The surface targeted here is chemically mixed. Small and greasy side chains on neighboring strands offer a shallow nonpolar patch, but strand backbone lies exposed among them, and charged and polar groups ring the edge. A binder must cover the patch closely, satisfy the backbone, and still answer the charges.

The target is the papain C-terminal domain-containing protein of the peptidase C1A family from Curculionidae, the weevils. Papain-family enzymes are typically proteases that use a cysteine to cut peptide bonds. The binder is a minibinder of 93 residues.

Target sequence: MNKSDAFAIENSGESYVDIAEADEKGLELAIATLGPVAAAIDASKDGFQFYSDGIYYDPDCGRTQAEMNHAVLVVGYGQEPNGQKYWLVKNSYGPQWGIGGYVRMAKDANNHCGIANEASYPLV

Starting binder sequence: RRISLREFMERKAKKKMKKFKKKHGITDDDFNFNPDEFSRDDFLDMMVDVFQEVLIEARRRGSSREQIRRVFRELQREFHEEWRRLLERLRRQ

Predicted complex (target, then binder):
């Protein structure tokens, strides 16, 4: 177990020291308890616009508030047999885009594309 | 003459929800409600459209991160209440 200040699980009120992982844990809880959660993401990269299947990950995807340019709906999450985790995300480009209008976006990948930034609705 | 981002959100959500309820026959007495014609995806489509319209408007206005987060939280609360009611209607049928 890591001894750094980023060990957020045991410091619930102080988890914001390692915000990216704590934000996604908060999003996970919100989906499990509340239902679909809106998020703002950086959708500007070509890989997102032409997404067709698989888990979307782009190391250049923006994570800052200024880079959030597109709203989506996080409706679930899962894990592929190989261990890769994803958010199940509903887009607004119609059913012909992606997987029936959905995209699987990398989950627990340091707040990839800023997915947890505007989805920080209260945990309780 | 400019309405606040919050008023914009409230007007947009109310208008879309009213149209959604009319399309699916959702009234206080459920007189025209037909669960076999209902699609959960139609609700999710309406929800994501409203959030997108709000985000576009917020960015056009140069709204701060905190203004956007506040409006998103309130809009999500409103949609989650309606989502819960919808699931309850489906369970009763």
């Amino acid at each position: 177990m890591n001894k750094s200040d980023a060990f957020a699980i045991e410091n619930s009120g102080e988890s914001y020291v390692d915000i990216a992982e704590a934000d996604e844990k908060g999003l996970e809880l919100a989906i499990a308890t509340l239902g679909p959660v809106a998020a703002a993401i950086d959708a500007s990269k070509d890989g997102f616009q032409f997404y067709s299947d698989g888990i979307y990950y782009d190391p250049d995807c923006g994570r800052t508030q200024a880079e959030m340019n597109h709203a989506v709906l996080v409706v679930g999450y899962g894990q592929e047999p190989n261990g890769q985790k994803y958010w199940l995300v509903k887009n607004s480009y119609g059913p012909q885009w992606g997987i029936g209008g959905y995209v699987r976006m990398a989950k627990d990948a340091n707040n990839h594309c800023g997915i947890a930034n505007e989805a920080s609705y209260p945990l309780v | 003459r400019r309405i606040s981002l919050r008023e914009f959100m409230e007007r947009k959500a109310k208008k879309k929800m009213k149209k959604f309820k009319k399309k699916h026959g959702i009234t206080d007495d459920d007189f025209n409600f037909n669960p076999d014609e209902f699609s959960r995806d139609d609700f999710l489509d309406m929800m994501v459209d409203v959030f997108q319209e709000v985000l576009i408007e917020a960015r056009r206005r140069g709204s701060s991160r905190e203004q956007i987060r506040r409006v998103f939280r309130e809009l999500q609360r409103e949609f989650h209440e309606e989502w819960r009611r919808l699931l309850e209607r489906l369970r009763r049928q």

All the structures described here were computed, and every gain or loss in binding was a prediction, not a measurement.

The binder's second and third helices formed the starting interface. On the second, Leu44, Met47, Val48, Phe51 and Leu55 covered the nonpolar patch, while Asp41 and Asp45 faced the target's Lys90. On the third, Phe72 lay near the target's Glu118, and Gln76 and His80 hydrogen-bonded to target backbone. Each step tried substitutions on the incumbent, the best design so far.

## Step 1: binder positions 44 and 73

Leu44→Ala + Arg73→Lys was tried first, and predicted binding was greatly reduced; the starting design remained the incumbent. Leu44, on the second helix, had sat against the target's Pro36, Leu73 and Lys90. Arg73, on the third, had touched Tyr121 and Pro122. The model settled on no reliable arrangement for the new pair, so there were no new contacts to compare. Ala44 offered much less nonpolar surface, which may have contributed.

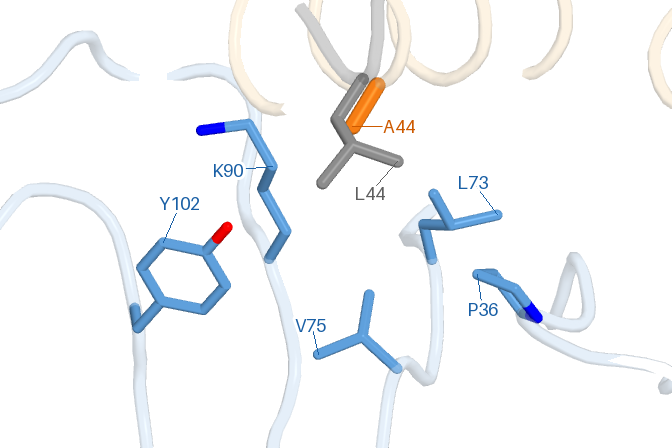
Binder Leu44→Ala near target Pro36, Leu73, Val75, Lys90 and Tyr102, with the old side chain gray, the new one orange and target residues blue. Dashes in these pictures mark polar contacts in a single prediction; some don't hold up in repeat predictions, and the text doesn't count them.

## Step 2: binder positions 65 and 72

The next pair, Arg65→Tyr + Phe72→Trp, improved predicted binding, and both substitutions were carried forward. Both positions lie on the third helix. Tyr65 kept the contact that Arg65 had made with the target's Gln65. Phe72 had rested on Glu118; Trp72 instead covered Ala38, Ala39 and Ala40, and its side chain hydrogen-bonded to the backbone of Ala38. Tryptophan's large aromatic surface and polar ring nitrogen probably suited this strand, though the pair was never separated.

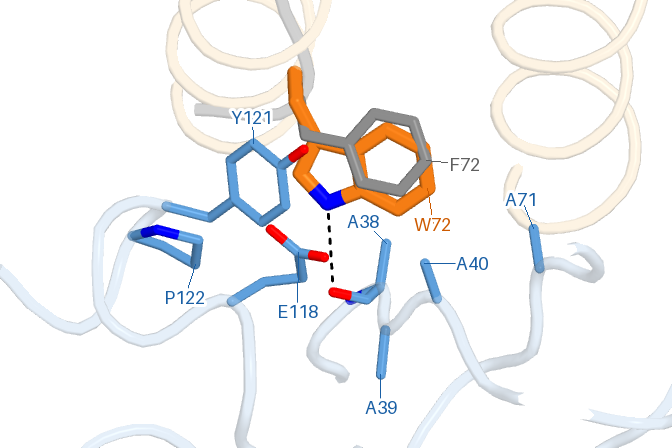
Binder Phe72→Trp near target Ala38, Ala39, Ala40, Ala71, Glu118, Tyr121 and Pro122.

## Step 3: binder positions 51 and 76

With Phe51→Met + Gln76→Lys, predicted binding was greatly reduced, and the incumbent stayed. On the second helix, Met51 still met the target's Ala38 and added Ala71 and Val72. On the third, Gln76 had touched Val37 and Ala38 and hydrogen-bonded to the backbone of Ala38; Lys76 bonded to the backbone of Pro36 instead. The binder moved in the model, and Leu44 and Met47 both lost Pro36. Lysine's longer, charged side chain may have fitted poorly where glutamine had been, but the pair leaves this open.

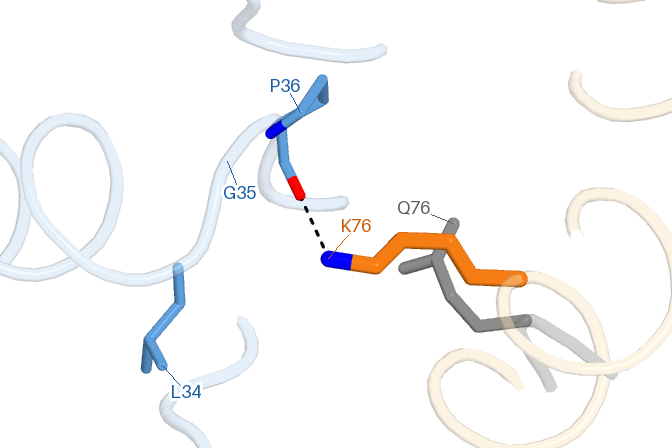
Binder Gln76→Lys near target Leu34, Gly35 and Pro36, with the old binder laid onto the new pose.

## Step 4: binder positions 69 and 72

Arg69→Trp + Trp72→Met followed, again on the third helix. It left predicted binding greatly reduced, so neither substitution was kept. Arg69 had lain against the target's Tyr121, whereas Trp69 reached Ala40 and Glu118. Met72 touched Ala71 but gave up the alanine strand and the hydrogen bond to the backbone of Ala38. The binder also shifted, and Leu44 lost Leu73 and Lys90. Methionine has neither an aromatic ring nor a hydrogen-bonding N–H, a plausible part of the loss.

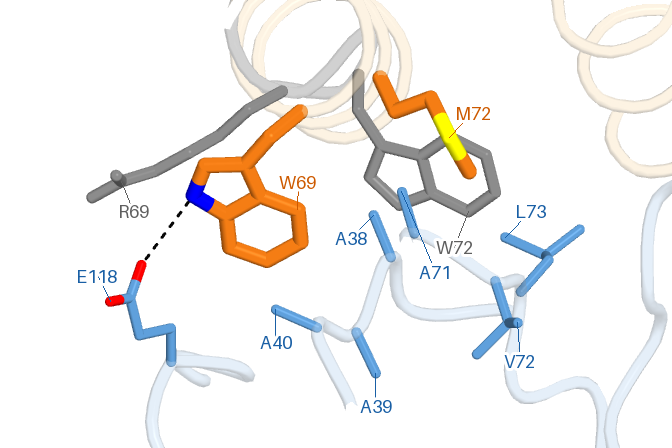
Binder Arg69→Trp and Trp72→Met near target Ala38, Ala39, Ala40, Ala71, Val72, Leu73 and Glu118, with the old binder laid onto the new pose.

## Step 5: binder positions 41 and 55

Predicted binding was reduced, plainly but less severely, by Asp41→Tyr + Leu55→Phe, and the incumbent was retained. Both residues sit on the second helix. Asp41 had made only light contact with the target's Lys90 and Tyr102; Tyr41 lay against both, and its side chain hydrogen-bonded to the backbone of Gly100. Phe55 kept His70 and Ala71 and added Ala40, Met68 and Asn69. Yet Trp72 lost its bond to the backbone of Ala38. The added contacts did not explain the decline; that lost bond may have been part of it.

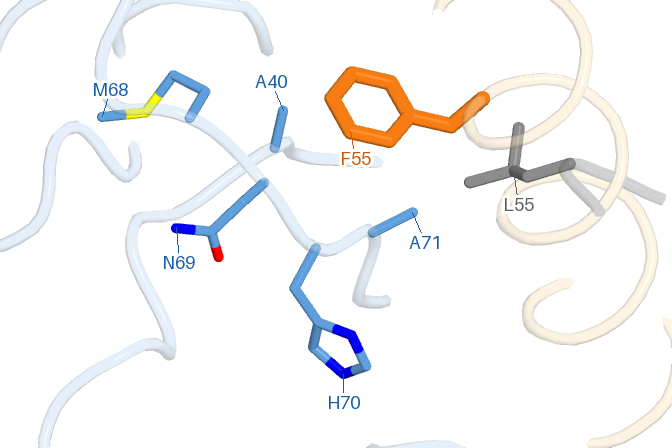
Binder Leu55→Phe near target Ala40, Met68, Asn69, His70 and Ala71.

## Step 6: binder positions 72 and 73

The substitutions Trp72→Gly + Arg73→Asn came next on the third helix. Predicted binding was greatly reduced, and the incumbent did not change. Trp72 had covered the target's Ala38, Ala39 and Ala40, while Arg73 had only grazed Tyr121. No dependable placement emerged for the new pair, so its contacts could not be read. Glycine has no side chain with which to replace tryptophan's nonpolar surface, which probably mattered.

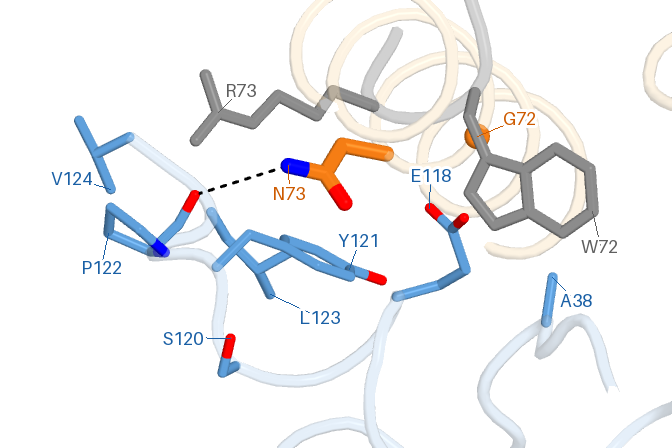
Binder Trp72→Gly and Arg73→Asn near target Ala38, Glu118, Ser120, Tyr121, Pro122, Leu123 and Val124.

## Step 7: binder positions 40 and 45

Arg40→Leu + Asp45→Glu improved predicted binding, and both substitutions joined the incumbent. They lie on the second helix. Neither Arg40 nor Leu40 held a steady contact with the target. Asp45 had formed a salt bridge with Lys90, whereas Glu45 touched that lysine only lightly. Glutamate kept the negative charge, but the listed contacts did not account for the gain, and the pair was not tested apart.

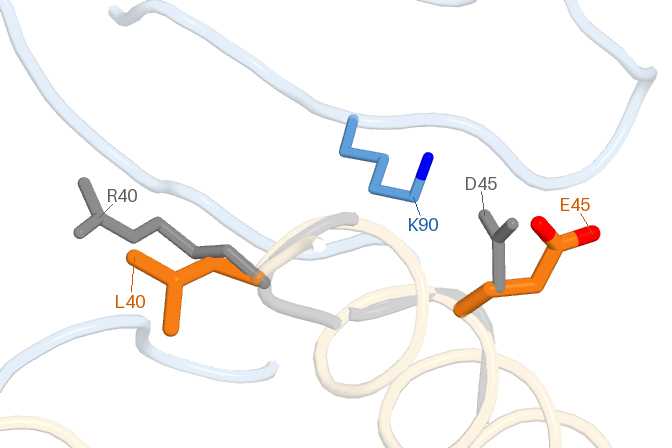
Binder Asp45→Glu and Arg40→Leu near target Lys90.

## Step 8: binder positions 41 and 73

In Asp41→Glu + Arg73→Leu, one acid replaced another while an arginine became nonpolar. Predicted binding was reduced, and the incumbent stood. Asp41 now formed a salt bridge with the target's Lys90 and a hydrogen bond with Tyr102. Glu41 kept both and also lay against Tyr102. On the third helix, Arg73 had brushed Tyr121, and Leu73 moved to Tyr16. With the acid's contacts preserved, losing arginine's charge may have been the costlier change, but this step could not prove it.

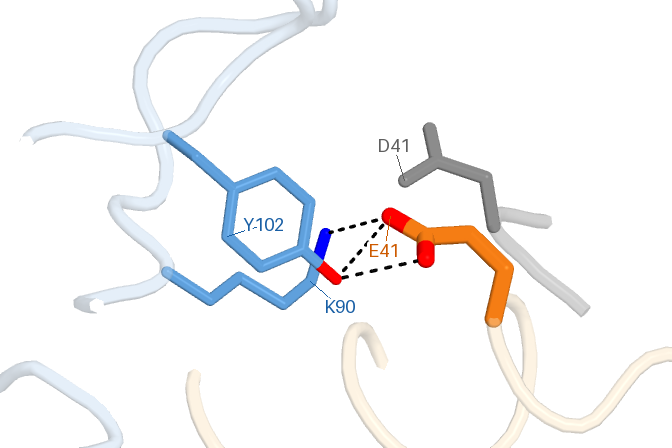
Binder Asp41→Glu near target Lys90 and Tyr102.

## Step 9: binder positions 69 and 73

Arg69→His + Arg73→Tyr left predicted binding essentially unchanged, and the incumbent was kept. On the third helix, Arg69 had paired with the target's Glu118 in a salt bridge and lain against Tyr121. His69 held Glu118 through a hydrogen bond instead. Tyr73 had no steady contact, where Arg73 had had only a slight one. A polar partner for Glu118 was apparently enough at position 69, at least in this combination.

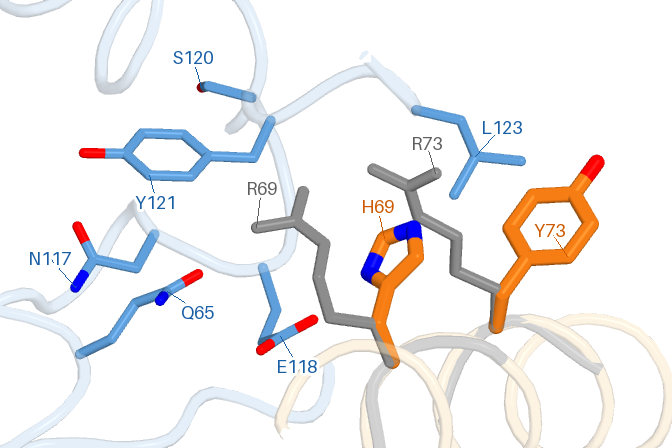
Binder Arg69→His and Arg73→Tyr near target Gln65, Asn117, Glu118, Ser120, Tyr121 and Leu123.

## Step 10: binder positions 48 and 51

For Val48→Ser + Phe51→Gly, predicted binding was greatly reduced, so the incumbent carried on. On the second helix, Val48 had covered the target's Val72, Leu73 and Ser92. Ser48 retained Val72 and hydrogen-bonded through its side chain to the backbone of Ala71. Phe51 had rested on Ala38, while Gly51 only skimmed Ala71. The likely cost was nonpolar surface, which one new hydrogen bond did not repay.

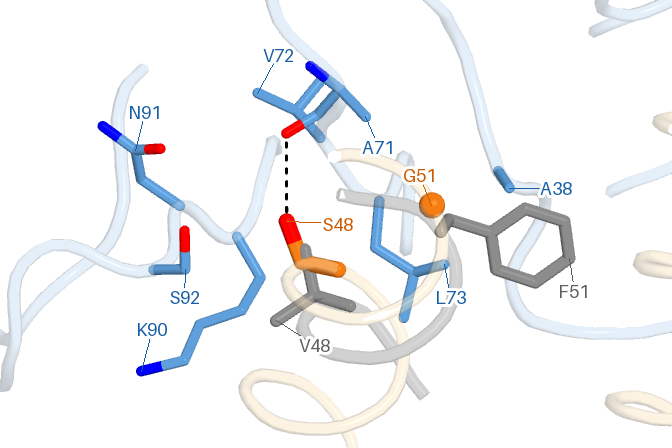
Binder Val48→Ser and Phe51→Gly near target Ala38, Ala71, Val72, Leu73, Lys90, Asn91 and Ser92.

## Step 11: binder positions 48 and 76

Val48→Phe + Gln76→Ile was tested next, with predicted binding greatly reduced and the incumbent unaltered. Val48 had nestled against the target's Val72, Leu73 and Ser92. On the third helix, Gln76 had touched Val37 and Ala38 and hydrogen-bonded to the backbone of Ala38. The computed complex was too uncertain to show what replaced these contacts. Isoleucine cannot make a side-chain hydrogen bond, so that loss may have contributed, alongside any effect of the bulkier Phe48.

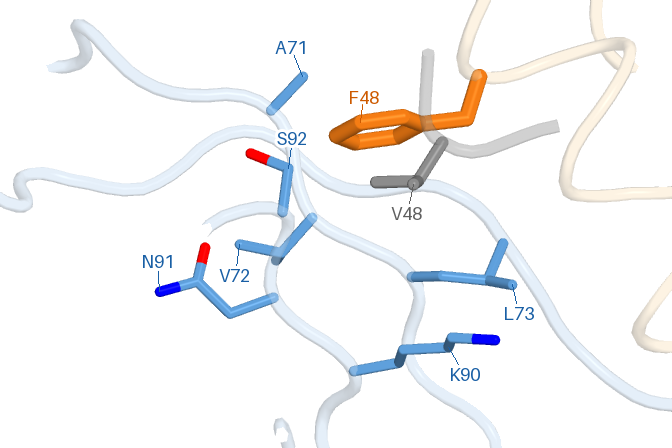
Binder Val48→Phe near target Ala71, Val72, Leu73, Lys90, Asn91 and Ser92.

## Step 12: binder positions 49 and 51

Asp49→Lys + Phe51→Glu, both on the second helix, left predicted binding greatly reduced. The incumbent remained. Asp49 had only brushed the target's Ser92, and Lys49 made no steady contact. Glu51 still reached Ala38, as Phe51 had, but Met47 lost Pro36 and Trp72 lost its bond to the backbone of Ala38. A charged side chain probably suited this nonpolar patch poorly, even with the nominal contact retained.

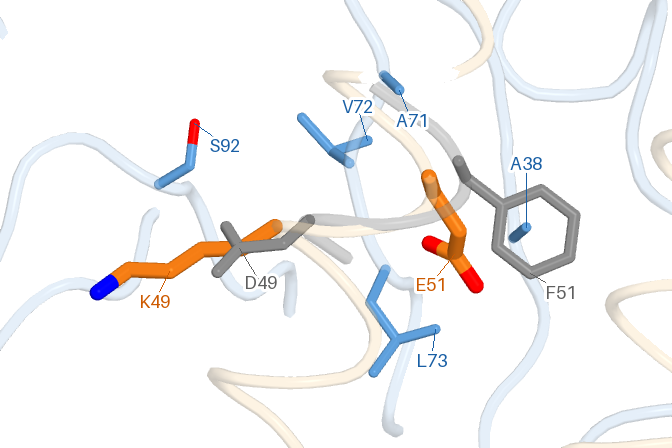
Binder Phe51→Glu and Asp49→Lys near target Ala38, Ala71, Val72, Leu73 and Ser92.

## Step 13: binder positions 49 and 72

Predicted binding was greatly reduced by Asp49→Gly + Trp72→Tyr, and nothing was carried forward. Gly49 lost the faint touch on the target's Ser92. On the third helix, Trp72 had covered Ala38, Ala39, Ala40 and Glu118 and hydrogen-bonded to the backbone of Ala38; Tyr72 made only slight contact with Ala38 and Ala71. Tyrosine is aromatic and polar too, so tryptophan's greater size may have been what counted.

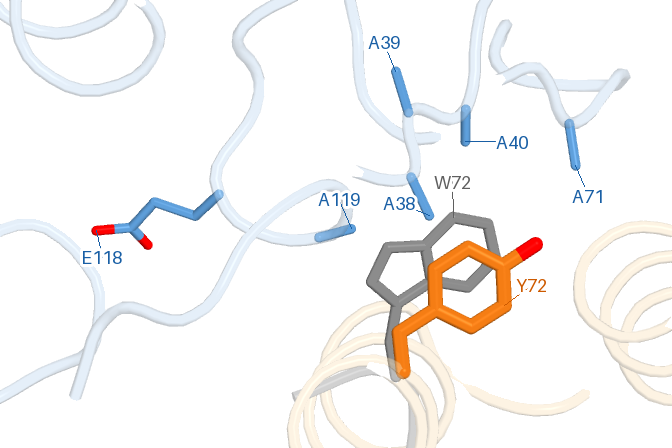
Binder Trp72→Tyr near target Ala38, Ala39, Ala40, Ala71, Glu118 and Ala119.

## Step 14: binder positions 44 and 51

Leu44→Gly + Phe51→Leu again altered the second helix, and predicted binding was greatly reduced. The incumbent held its place. Leu44 had reached the target's Pro36, Leu73, Val75 and Lys90; Gly44 kept only a faint touch on Leu73. Leu51 grazed Ala38 and Ala71. The binder shifted, and Met47 lost Pro36 and Leu73. Removing the nonpolar side chain at position 44 probably weakened this end of the interface, though Leu51 may have added to the loss.

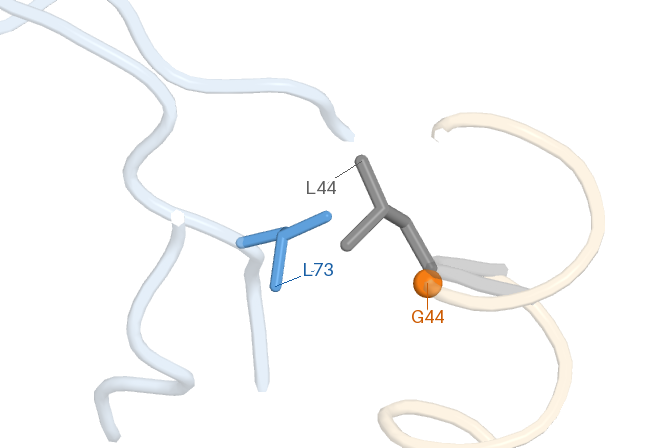
Binder Leu44→Gly near target Leu73, with the old binder laid onto the new pose.

## Step 15: binder positions 48 and 55

With Val48→Phe + Leu55→Asn, predicted binding was greatly reduced, and the incumbent was left as it was. Phe48 kept the target's Val72, Leu73 and Ser92 and added Ala71 and Asn91. Further along the second helix, Leu55 had covered His70 and Ala71. Asn55 turned to Leu123, where its side chain hydrogen-bonded to the backbone. Gln52 and Trp72 lost their own bonds to target backbone. Swapping a nonpolar side chain for a polar one at position 55 likely hurt, while Phe48's contribution stayed unresolved.

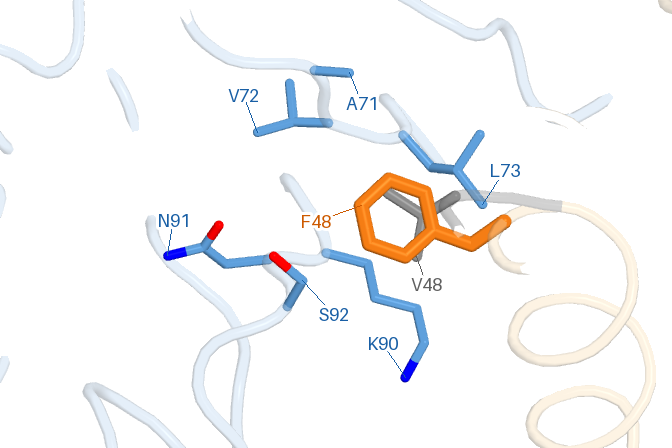
Binder Val48→Phe near target Ala71, Val72, Leu73, Lys90, Asn91 and Ser92.

## Step 16: binder positions 47 and 65

Met47→Gly + Tyr65→Arg combined changes on two helices; predicted binding was greatly reduced, and the incumbent was retained. On the second helix, Met47 had lain against the target's Pro36 and Leu73, but Gly47 scarcely met Leu73. On the third, Tyr65 had hydrogen-bonded to Gln65 and Glu118, while Arg65 formed salt bridges with Glu21 and Glu118. Those opposite charges did not rescue the pair, perhaps because glycine gave up methionine's nonpolar surface.

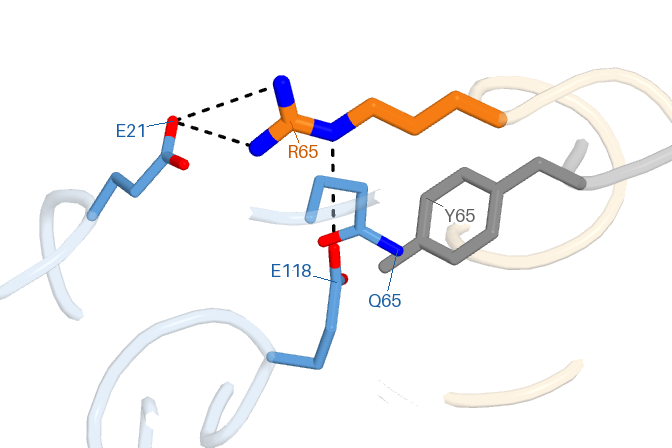
Binder Tyr65→Arg near target Glu21, Gln65 and Glu118.

## Step 17: binder positions 41 and 47

Asp41→Glu + Met47→Ala reduced predicted binding, and the incumbent was unchanged. Glu41 preserved the salt bridge with the target's Lys90 and the hydrogen bond with Tyr102, and added contact with Tyr102's side chain. Ala47 lost Pro36 and only lightly touched Leu73, where Met47 had covered both. Since the acidic contacts survived, the smaller side chain at position 47 was the likelier source of the loss.

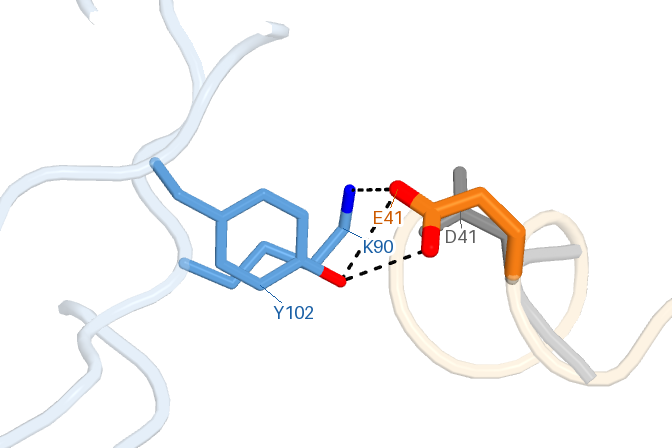
Binder Asp41→Glu near target Lys90 and Tyr102.

## Step 18: binder positions 41 and 44

Asp41→Glu + Leu44→Phe left predicted binding about the same, and the incumbent was not replaced. Glu41 again kept its bonds to the target's Lys90 and Tyr102. Phe44 met the same residues as Leu44: Pro36, Leu73, Val75 and Lys90. Both substitutions conserved the character of the original side chains, which fits the flat result.

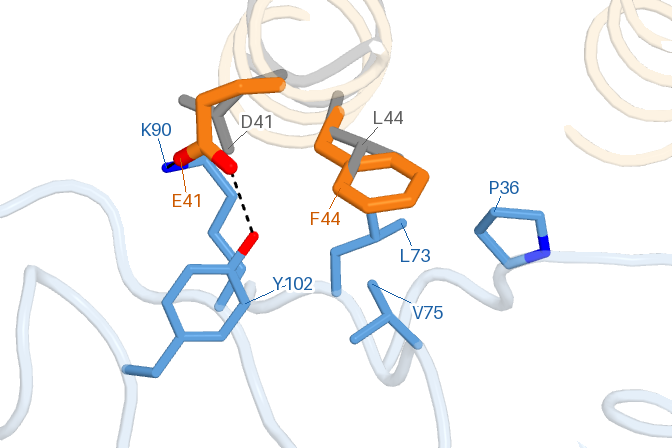
Binder Leu44→Phe and Asp41→Glu near target Pro36, Leu73, Val75, Lys90 and Tyr102.

The best design overall was therefore the incumbent from step 7, carrying Arg40→Leu, Asp45→Glu, Arg65→Tyr and Phe72→Trp. Its predicted binding was greatly improved over the start.

Final binder sequence: RRISLREFMERKAKKKMKKFKKKHGITDDDFNFNPDEFSLDDFLEMMVDVFQEVLIEARRRGSSYEQIRRVWRELQREFHEEWRRLLERLRRQ

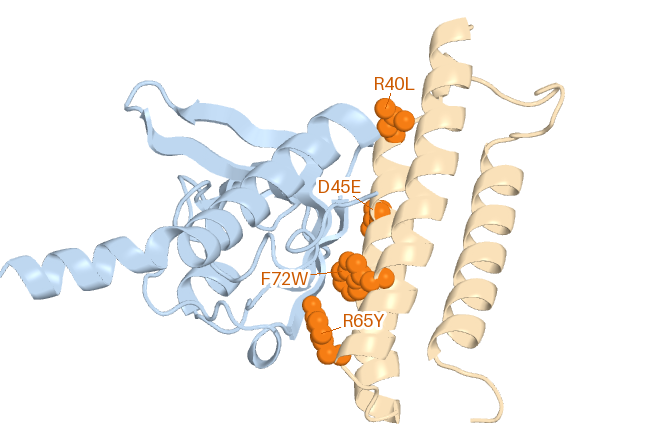
The whole final complex, with the target pale blue, the binder pale orange and the side chains that differ from the start shown as orange spheres.

## What this target wants from a binder

The predictions favored a nonpolar face on the binder's second helix. Position 44 called for a large nonpolar side chain: leucine and phenylalanine served, whereas designs with alanine or glycine fared badly. Methionine was the best choice tried at 47, and valine at 48. Phenylalanine was best at 51 and leucine at 55. Because all these tests came in pairs, the exact cost of each replacement remained uncertain.

On the third helix, tryptophan at 72 was the strongest theme. It covered the target's alanine strand and bonded to the backbone of Ala38, and every design that replaced it was predicted to bind far less well. Glutamine at 76 also bonded to that backbone, and neither lysine nor isoleucine, each tested with another change, proved a good substitute. Tyrosine at 65 belonged to an improved pair, but its own share was not isolated.

Around the rim, an acid at 41 suited the target's Lys90, with aspartate and glutamate both workable. Arginine or histidine at 69 could answer Glu118. Position 73 gave no clear rule, and the benefit of the changes at 40 and 45 remained unexplained by contacts.

The predictions favored avoiding small side chains at 44 and 47, charge at 51, and anything smaller than tryptophan at 72. They also cautioned against counting contacts as proof of a gain: several designs made new ones and were still predicted to bind less well.